A binder for this site on the RNA-binding S4 domain-containing protein from Inhella had to accommodate mixed chemistry: aliphatic side chains lay among amides, an acidic group and glycine-containing loops with accessible backbone. Covering the nonpolar parts risked burying polar groups without partners. All structures and binding effects described here were predicted by computation, and none was measured.

Target sequence: MNPDTFPLRGDHITLEALIKAADLNGQRELARAVIADGLVQVNGEVETRRGRKLRSGDVVQLGAAALRVVDGDPEQ

Starting binder: SEELEELIELLKRLIRRARKGARRSQRIYREIMRDPFLSPEGREIFRETNEPLVNAYIFLYEGLRKLLKEAREEAGEDDEEEEEEEDEDED

Co-folded model of the target and the binder:
Amino acid sequence: MNPDTFPLRGDHITLEALIKAADLNGQRELARAVIADGLVQVNGEVETRRGRKLRSGDVVQLGAAALRVVDGDPEQ
Amino acid sequence: SEELEELIELLKRLIRRARKGARRSQRIYREIMRDPFLSPEGREIFRETNEPLVNAYIFLYEGLRKLLKEAREEAGEDDEEEEEEEDEDED
Repeated sequence: MNPDTFPLRGDHITLEALIKAADLNGQRELARAVIADGLVQVNGEVETRRGRKLRSGDVVQLGAAALRVVDGDPEQ
Repeated sequence: SEELEELIELLKRLIRRARKGARRSQRIYREIMRDPFLSPEGREIFRETNEPLVNAYIFLYEGLRKLLKEAREEAGEDDEEEEEEEDEDED
């Protein structure tokens, strides 16, 4: 089963911005807290840095929810 | 008030426990879902039974954090930086 995707608008997005923009596992308002508390994994490893840069190919998980970052095109 | 301060401390304690449960359940879920010897059928059964449990810890954590936020606002406390984990009766 493939995770949902999150298309980039530039060359990266920070972890906190991703969680807020996608409302990952419903945690938009608690993005900083879930990161700091070690509830978020990037590529299978716990990440506590909210400024972690995510690029195409990176996978973010929170609980059982996951997103894979992909290259995107600007919407028209 | 002293009662509100006691509630705030209790909520912090409950949040620590919910956080521990979330970390542990996420790790176990990830390890089992990656197991190369798990059949596709077994993987589906495990997913269906265990995704709700993993996410329940996240939901509990969220509710407790929201209650803490409301309690701190009622107490007149501003945003407080995360405290380091305390090793009271957890380890």

The starting binder met the target with two helices and served as the initial template, the best design so far, on which mutations were made and judged.

## Design 1

With E to V at position 77, the design ranked about level with the template, which was retained. Neither side chain made a steady target contact from this binder loop.

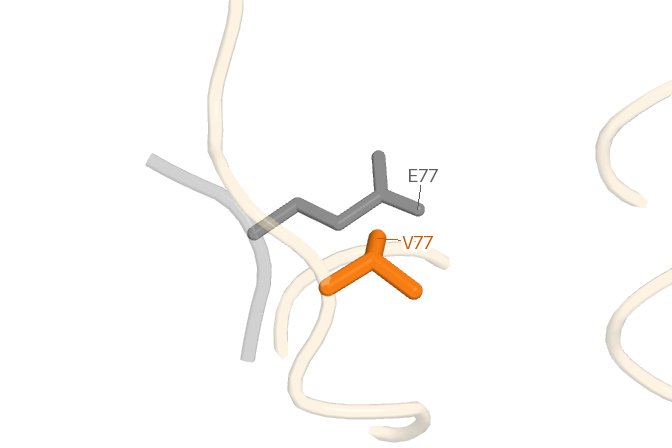
E to V at position 77, with no target residue near enough to draw; close-ups show old side chains in gray, new ones in orange and target residues in blue. The close-ups each come from a single predicted structure, whose polar contacts are dashed; the text follows the consensus of the predictions, so the two can differ.

## Design 2

R to E at position 30, combined with E to K at position 62, ranked far lower and gave no reliable pose. Binder R30 had hydrogen-bonded to target Q41 and rested against G44, while binder E62 had hydrogen-bonded to target Q27 and packed against Q27 and L30. Either charge reversal could have been responsible.

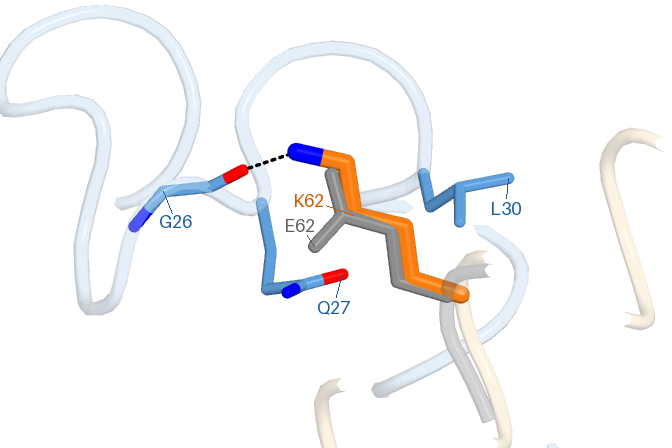
E to K at position 62, with target G26, Q27 and L30.

## Design 3

R to W at position 19 ranked far lower, and the binder could not be placed with confidence. In helix 1, R19 had formed a salt bridge with target D37. A bulky, neutral indole could not replace that charge pairing, a likely cause of the drop.

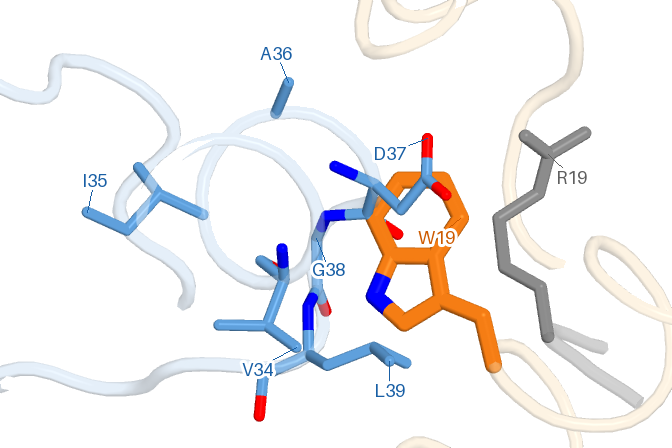
R to W at position 19, overlaid on the template pose, with target V34 through L39.

## Design 4

The ranking was essentially unchanged by D to E at position 79, and the mutation was not kept. This loop position had no persistent target contact with either acid.

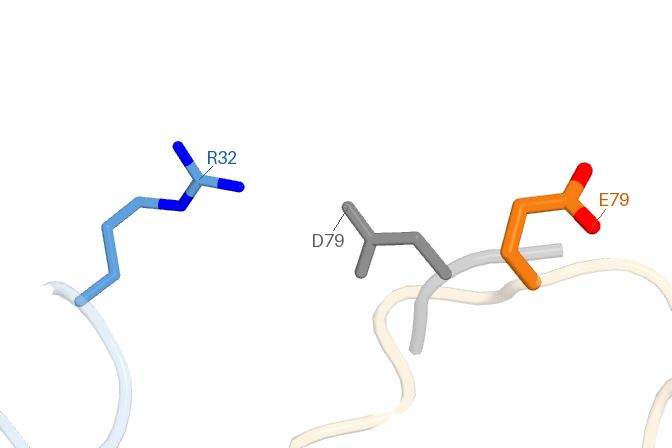
D to E at position 79, with target R32.

## Design 5

Together, Q to K at position 26 and E to K at position 51 ranked far lower, leaving the pose uncertain. Binder Q26 had hydrogen-bonded to the backbone of target L39 and G63, and binder E51 had packed against target A64. Positive charge may have suited these uncharged surfaces poorly, but the two effects were not separated.

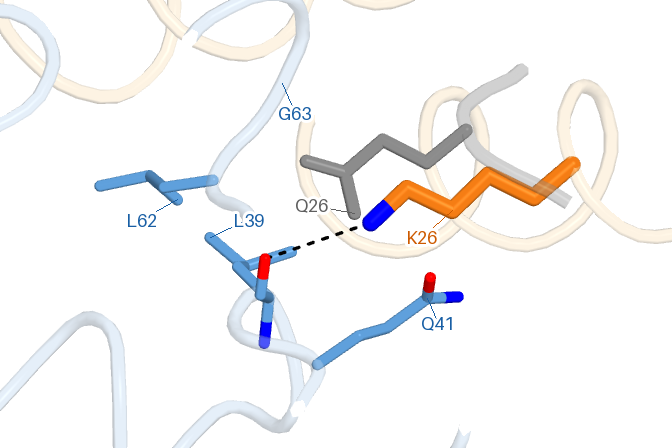
Q to K at position 26, with target L39, Q41, L62 and G63.

## Design 6

The design carrying N in place of R at position 23 ranked lower. The arginine had hydrogen-bonded to the backbone of target D37, whereas asparagine only grazed D37, G38 and L39, probably for lack of reach.

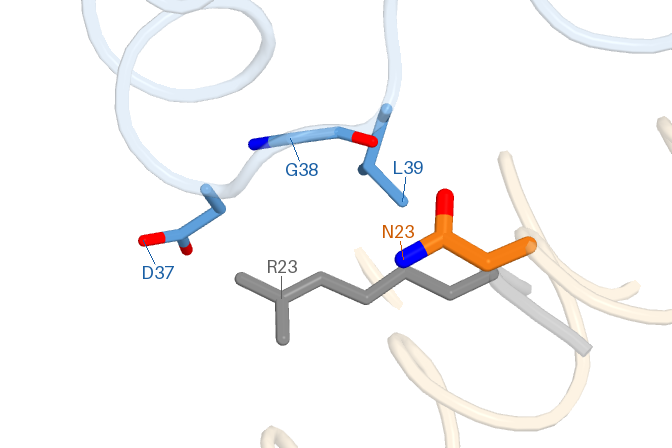
R to N at position 23, with target D37, G38 and L39.

## Design 7

R to Y at position 47 with I to S at position 58 ranked far lower and yielded no dependable pose. In helix 2, R47 had only brushed target M1, but I58 had packed against target Q27 and G63. Losing that nonpolar bulk was the likelier cause, although neither mutation was tested alone.

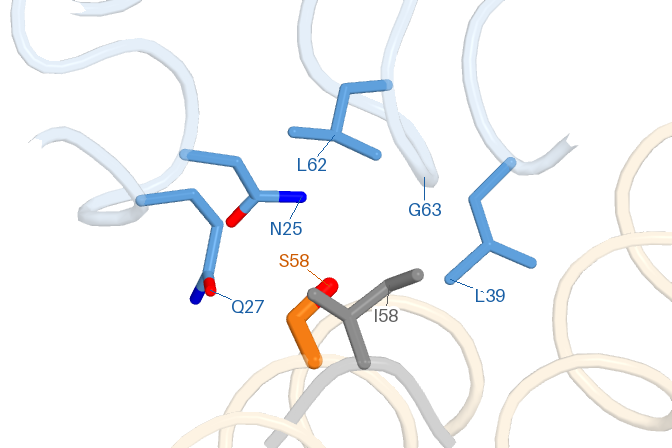
I to S at position 58, overlaid on the template pose, with target N25, Q27, L39, L62 and G63.

## Design 8

A far lower ranking followed E to V at position 51. Valine still packed against target A64, so the local contact did not explain the result. Elsewhere, binder R23 and Q26 lost hydrogen bonds to the backbone of target D37 and G63, respectively, and binder I58 lost its packing against G63, suggesting a wider disturbance.

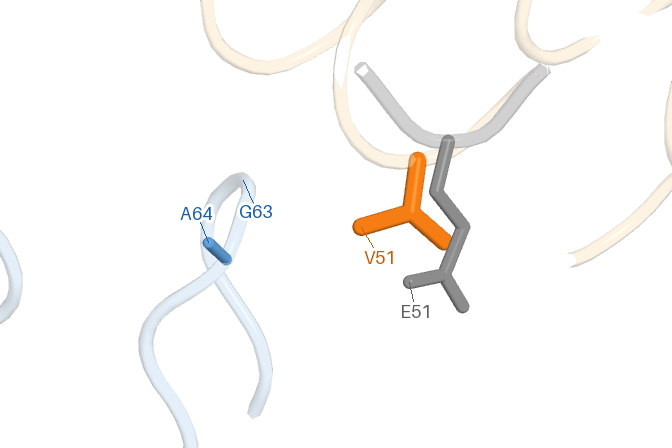
E to V at position 51, with the template overlaid on the new pose, beside target G63 and A64.

## Design 9

On its own, E to K at position 62 ranked lower. Lysine kept the packing against target Q27 and L30 but traded the Q27 hydrogen bond for one to the backbone of G26, apparently a poorer arrangement. The drop was smaller than in design 2, implying that the mutation at position 30 had added to the loss there.

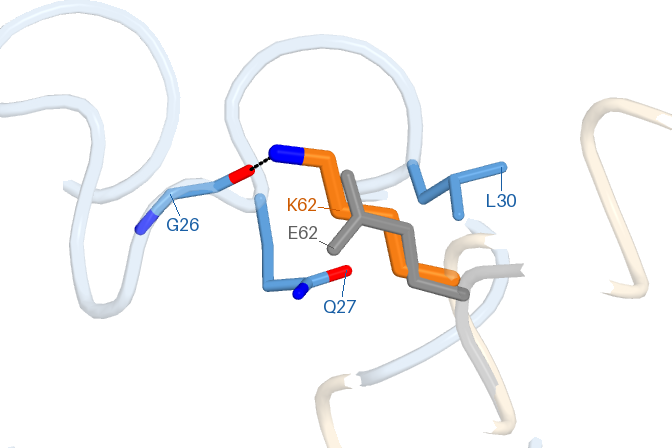
E to K at position 62, with target G26, Q27 and L30.

## Design 10

R to L at position 34 and Y to I at position 61 jointly ranked far lower, with no well-defined pose. Binder R34 had scarcely reached target G44. Binder Y61 had packed against target V34, D37 and L39 and hydrogen-bonded to D37 and the A33 backbone. Losing its ring and hydroxyl plausibly mattered more, though this was not isolated.

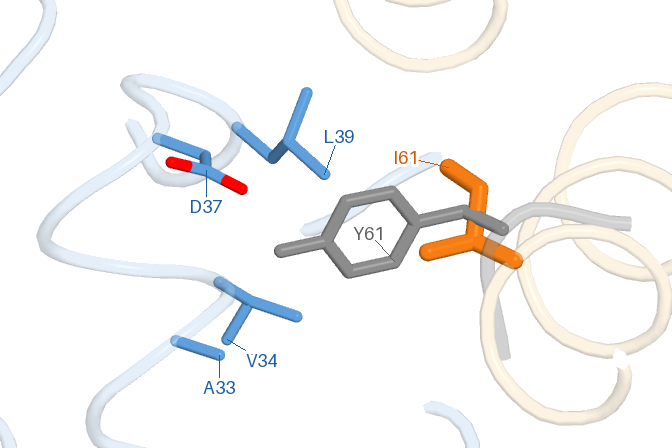
Y to I at position 61, overlaid on the template pose, with target A33, V34, D37 and L39.

## Design 11

R to Y at position 65 ranked higher and became the template. Tyrosine gave up the salt bridge to target D37 but still packed against target L30, a leucine that may have suited an aromatic ring better.

The pose also shifted. Binder R23 exchanged its backbone hydrogen bond to D37 for packing and a salt bridge, and binder R19 gained contact with target A33. Binder Q26 lost its hydrogen bonds to the target backbone. The gain may therefore have reflected the whole rearrangement.

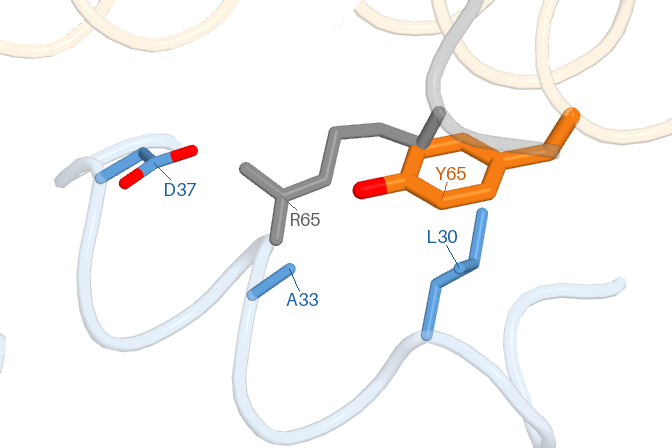
R to Y at position 65, with target L30, A33 and D37.

## Design 12

Pairing N to D at position 55 with I to V at position 58 ranked higher, and both mutations joined Y65 in the template. Aspartate kept the contact with target G63 and the hydrogen bond to the A64 backbone. It also packed against A64 and restored a hydrogen bond to target N25 that the shifted template had lacked.

Valine retained target L62 and added Q27, while binder A22 gained target L39 and binder V54 gained target L62 and G63. A stronger acceptor and a smaller aliphatic group may have allowed closer seating, but neither could be credited alone.

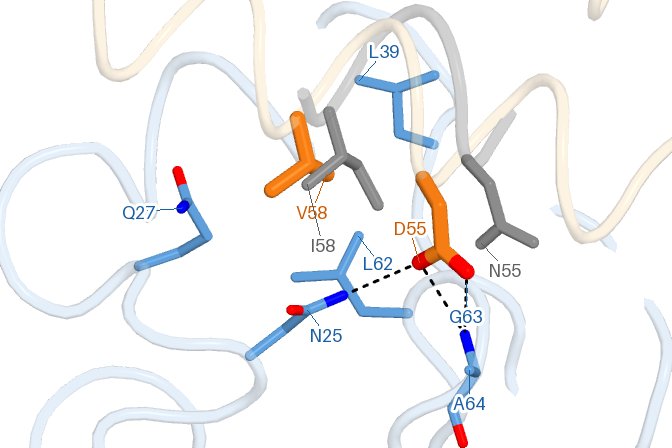
N to D at position 55 and I to V at position 58, with target N25, Q27, L39, L62, G63 and A64.

## Design 13

E to M at position 62 ranked far lower. Methionine lost the hydrogen bond and packing with target Q27 and only skimmed N25, L30, V34 and L62. The binder moved, gaining contacts through Y65, K66 and K69 but losing others through R19, Q26 and R30. The polar link to Q27 had probably helped hold the pose.

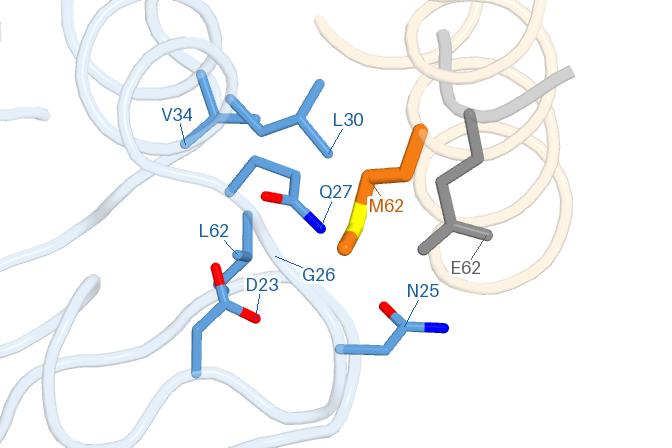
E to M at position 62, with target residues including N25, Q27, L30, V34 and L62.

## Design 14

Truncation from E to A at position 62 ranked far lower. Alanine hardly reached target Q27 or L30. The pose moved, and new contacts from binder R47, F59 and Y61 accompanied loss of the salt bridge from binder R23 to target D37. Since both small and large nonpolar replacements fared poorly, missing polarity seemed the common cause.

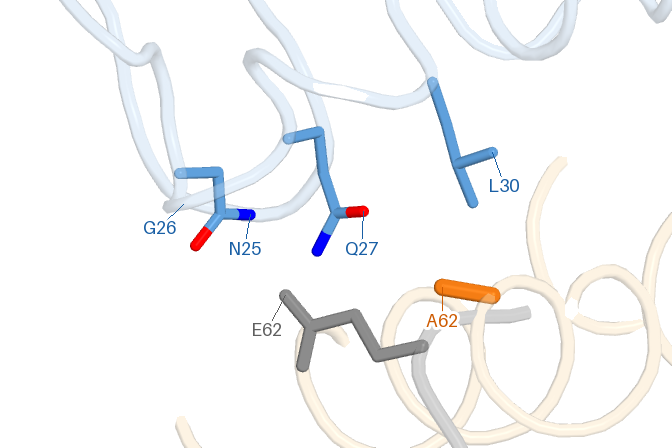
E to A at position 62, with target N25, G26, Q27 and L30.

## Design 15

The combination of E to S at position 62 and Y to Q at position 65 ranked lower. Serine preserved the hydrogen bond to target Q27 but not the packing, and glutamine still lay against target L30. The surviving bond may explain the milder drop than with methionine or alanine; the loss could not be assigned to either mutation.

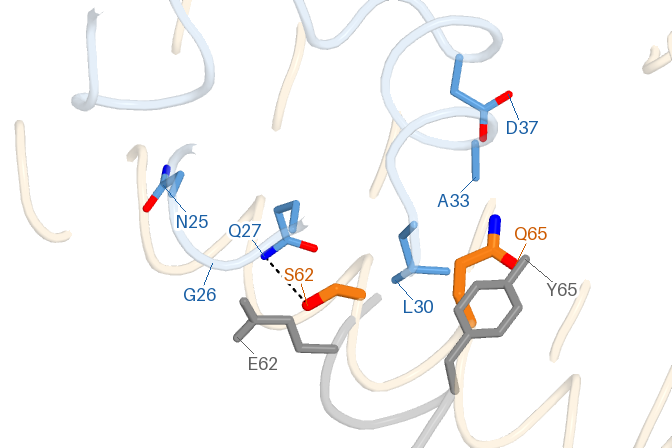
E to S at position 62 and Y to Q at position 65, with target residues including Q27, L30, A33 and D37.

## Design 16

R to W at position 19, accompanied by K to I at position 69, ranked far lower and produced no trustworthy pose. Binder K69 had made no steady contact, whereas R19 had packed against target A33 and D37 and paired with the D37 carboxylate. Design 3 suggested that the tryptophan was enough to cause the drop.

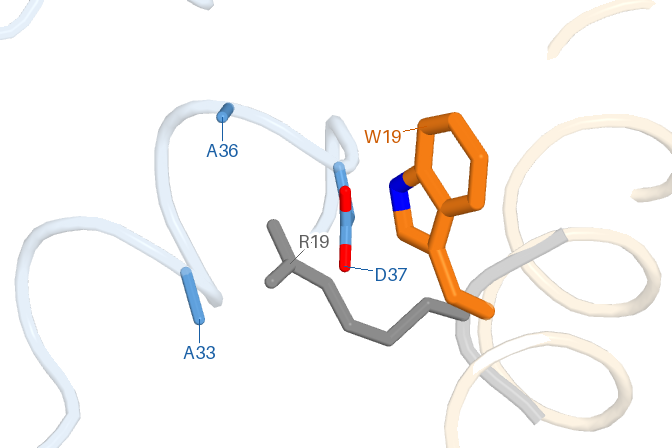
R to W at position 19, overlaid on the template pose, with target A33, A36 and D37.

## Preferences of the site

Design 12 was the best overall. Carrying D55, V58 and Y65, it ranked far higher than the starting binder and had a confidently predicted interface.

Final binder: SEELEELIELLKRLIRRARKGARRSQRIYREIMRDPFLSPEGREIFRETNEPLVDAYVFLYEGLYKLLKEAREEAGEDDEEEEEEEDEDED

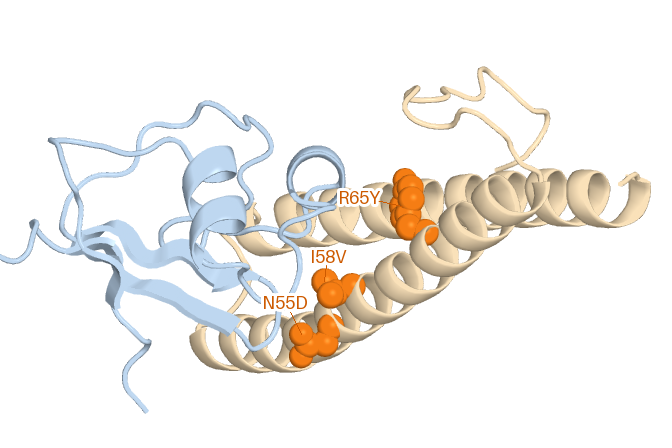
The final complex, with the target in pale blue, the binder in pale orange and side chains differing from the start as orange spheres.

The predictions favored long, positive side chains at binder positions 19 and 23, paired with target D37, which binder Y61 also hydrogen-bonded. Compact nonpolar residues at 22, 54 and 58, together with Y57 and Y61, covered the patch around target L39 and L62, and tyrosine at 65 covered target L30. Carboxylates were favored at 62, facing target Q27, and, in combination with V58, at 55, facing target N25 and the A64 backbone.

The predictions disfavored tryptophan at 19, asparagine at 23, valine at 51, and nonpolar residues or lysine at 62. Evidence against lysine at 26 or 51, glutamate at 30, serine at 58 and isoleucine at 61 came only from paired mutations. The loop mutations at 77 and 79 made little predicted difference.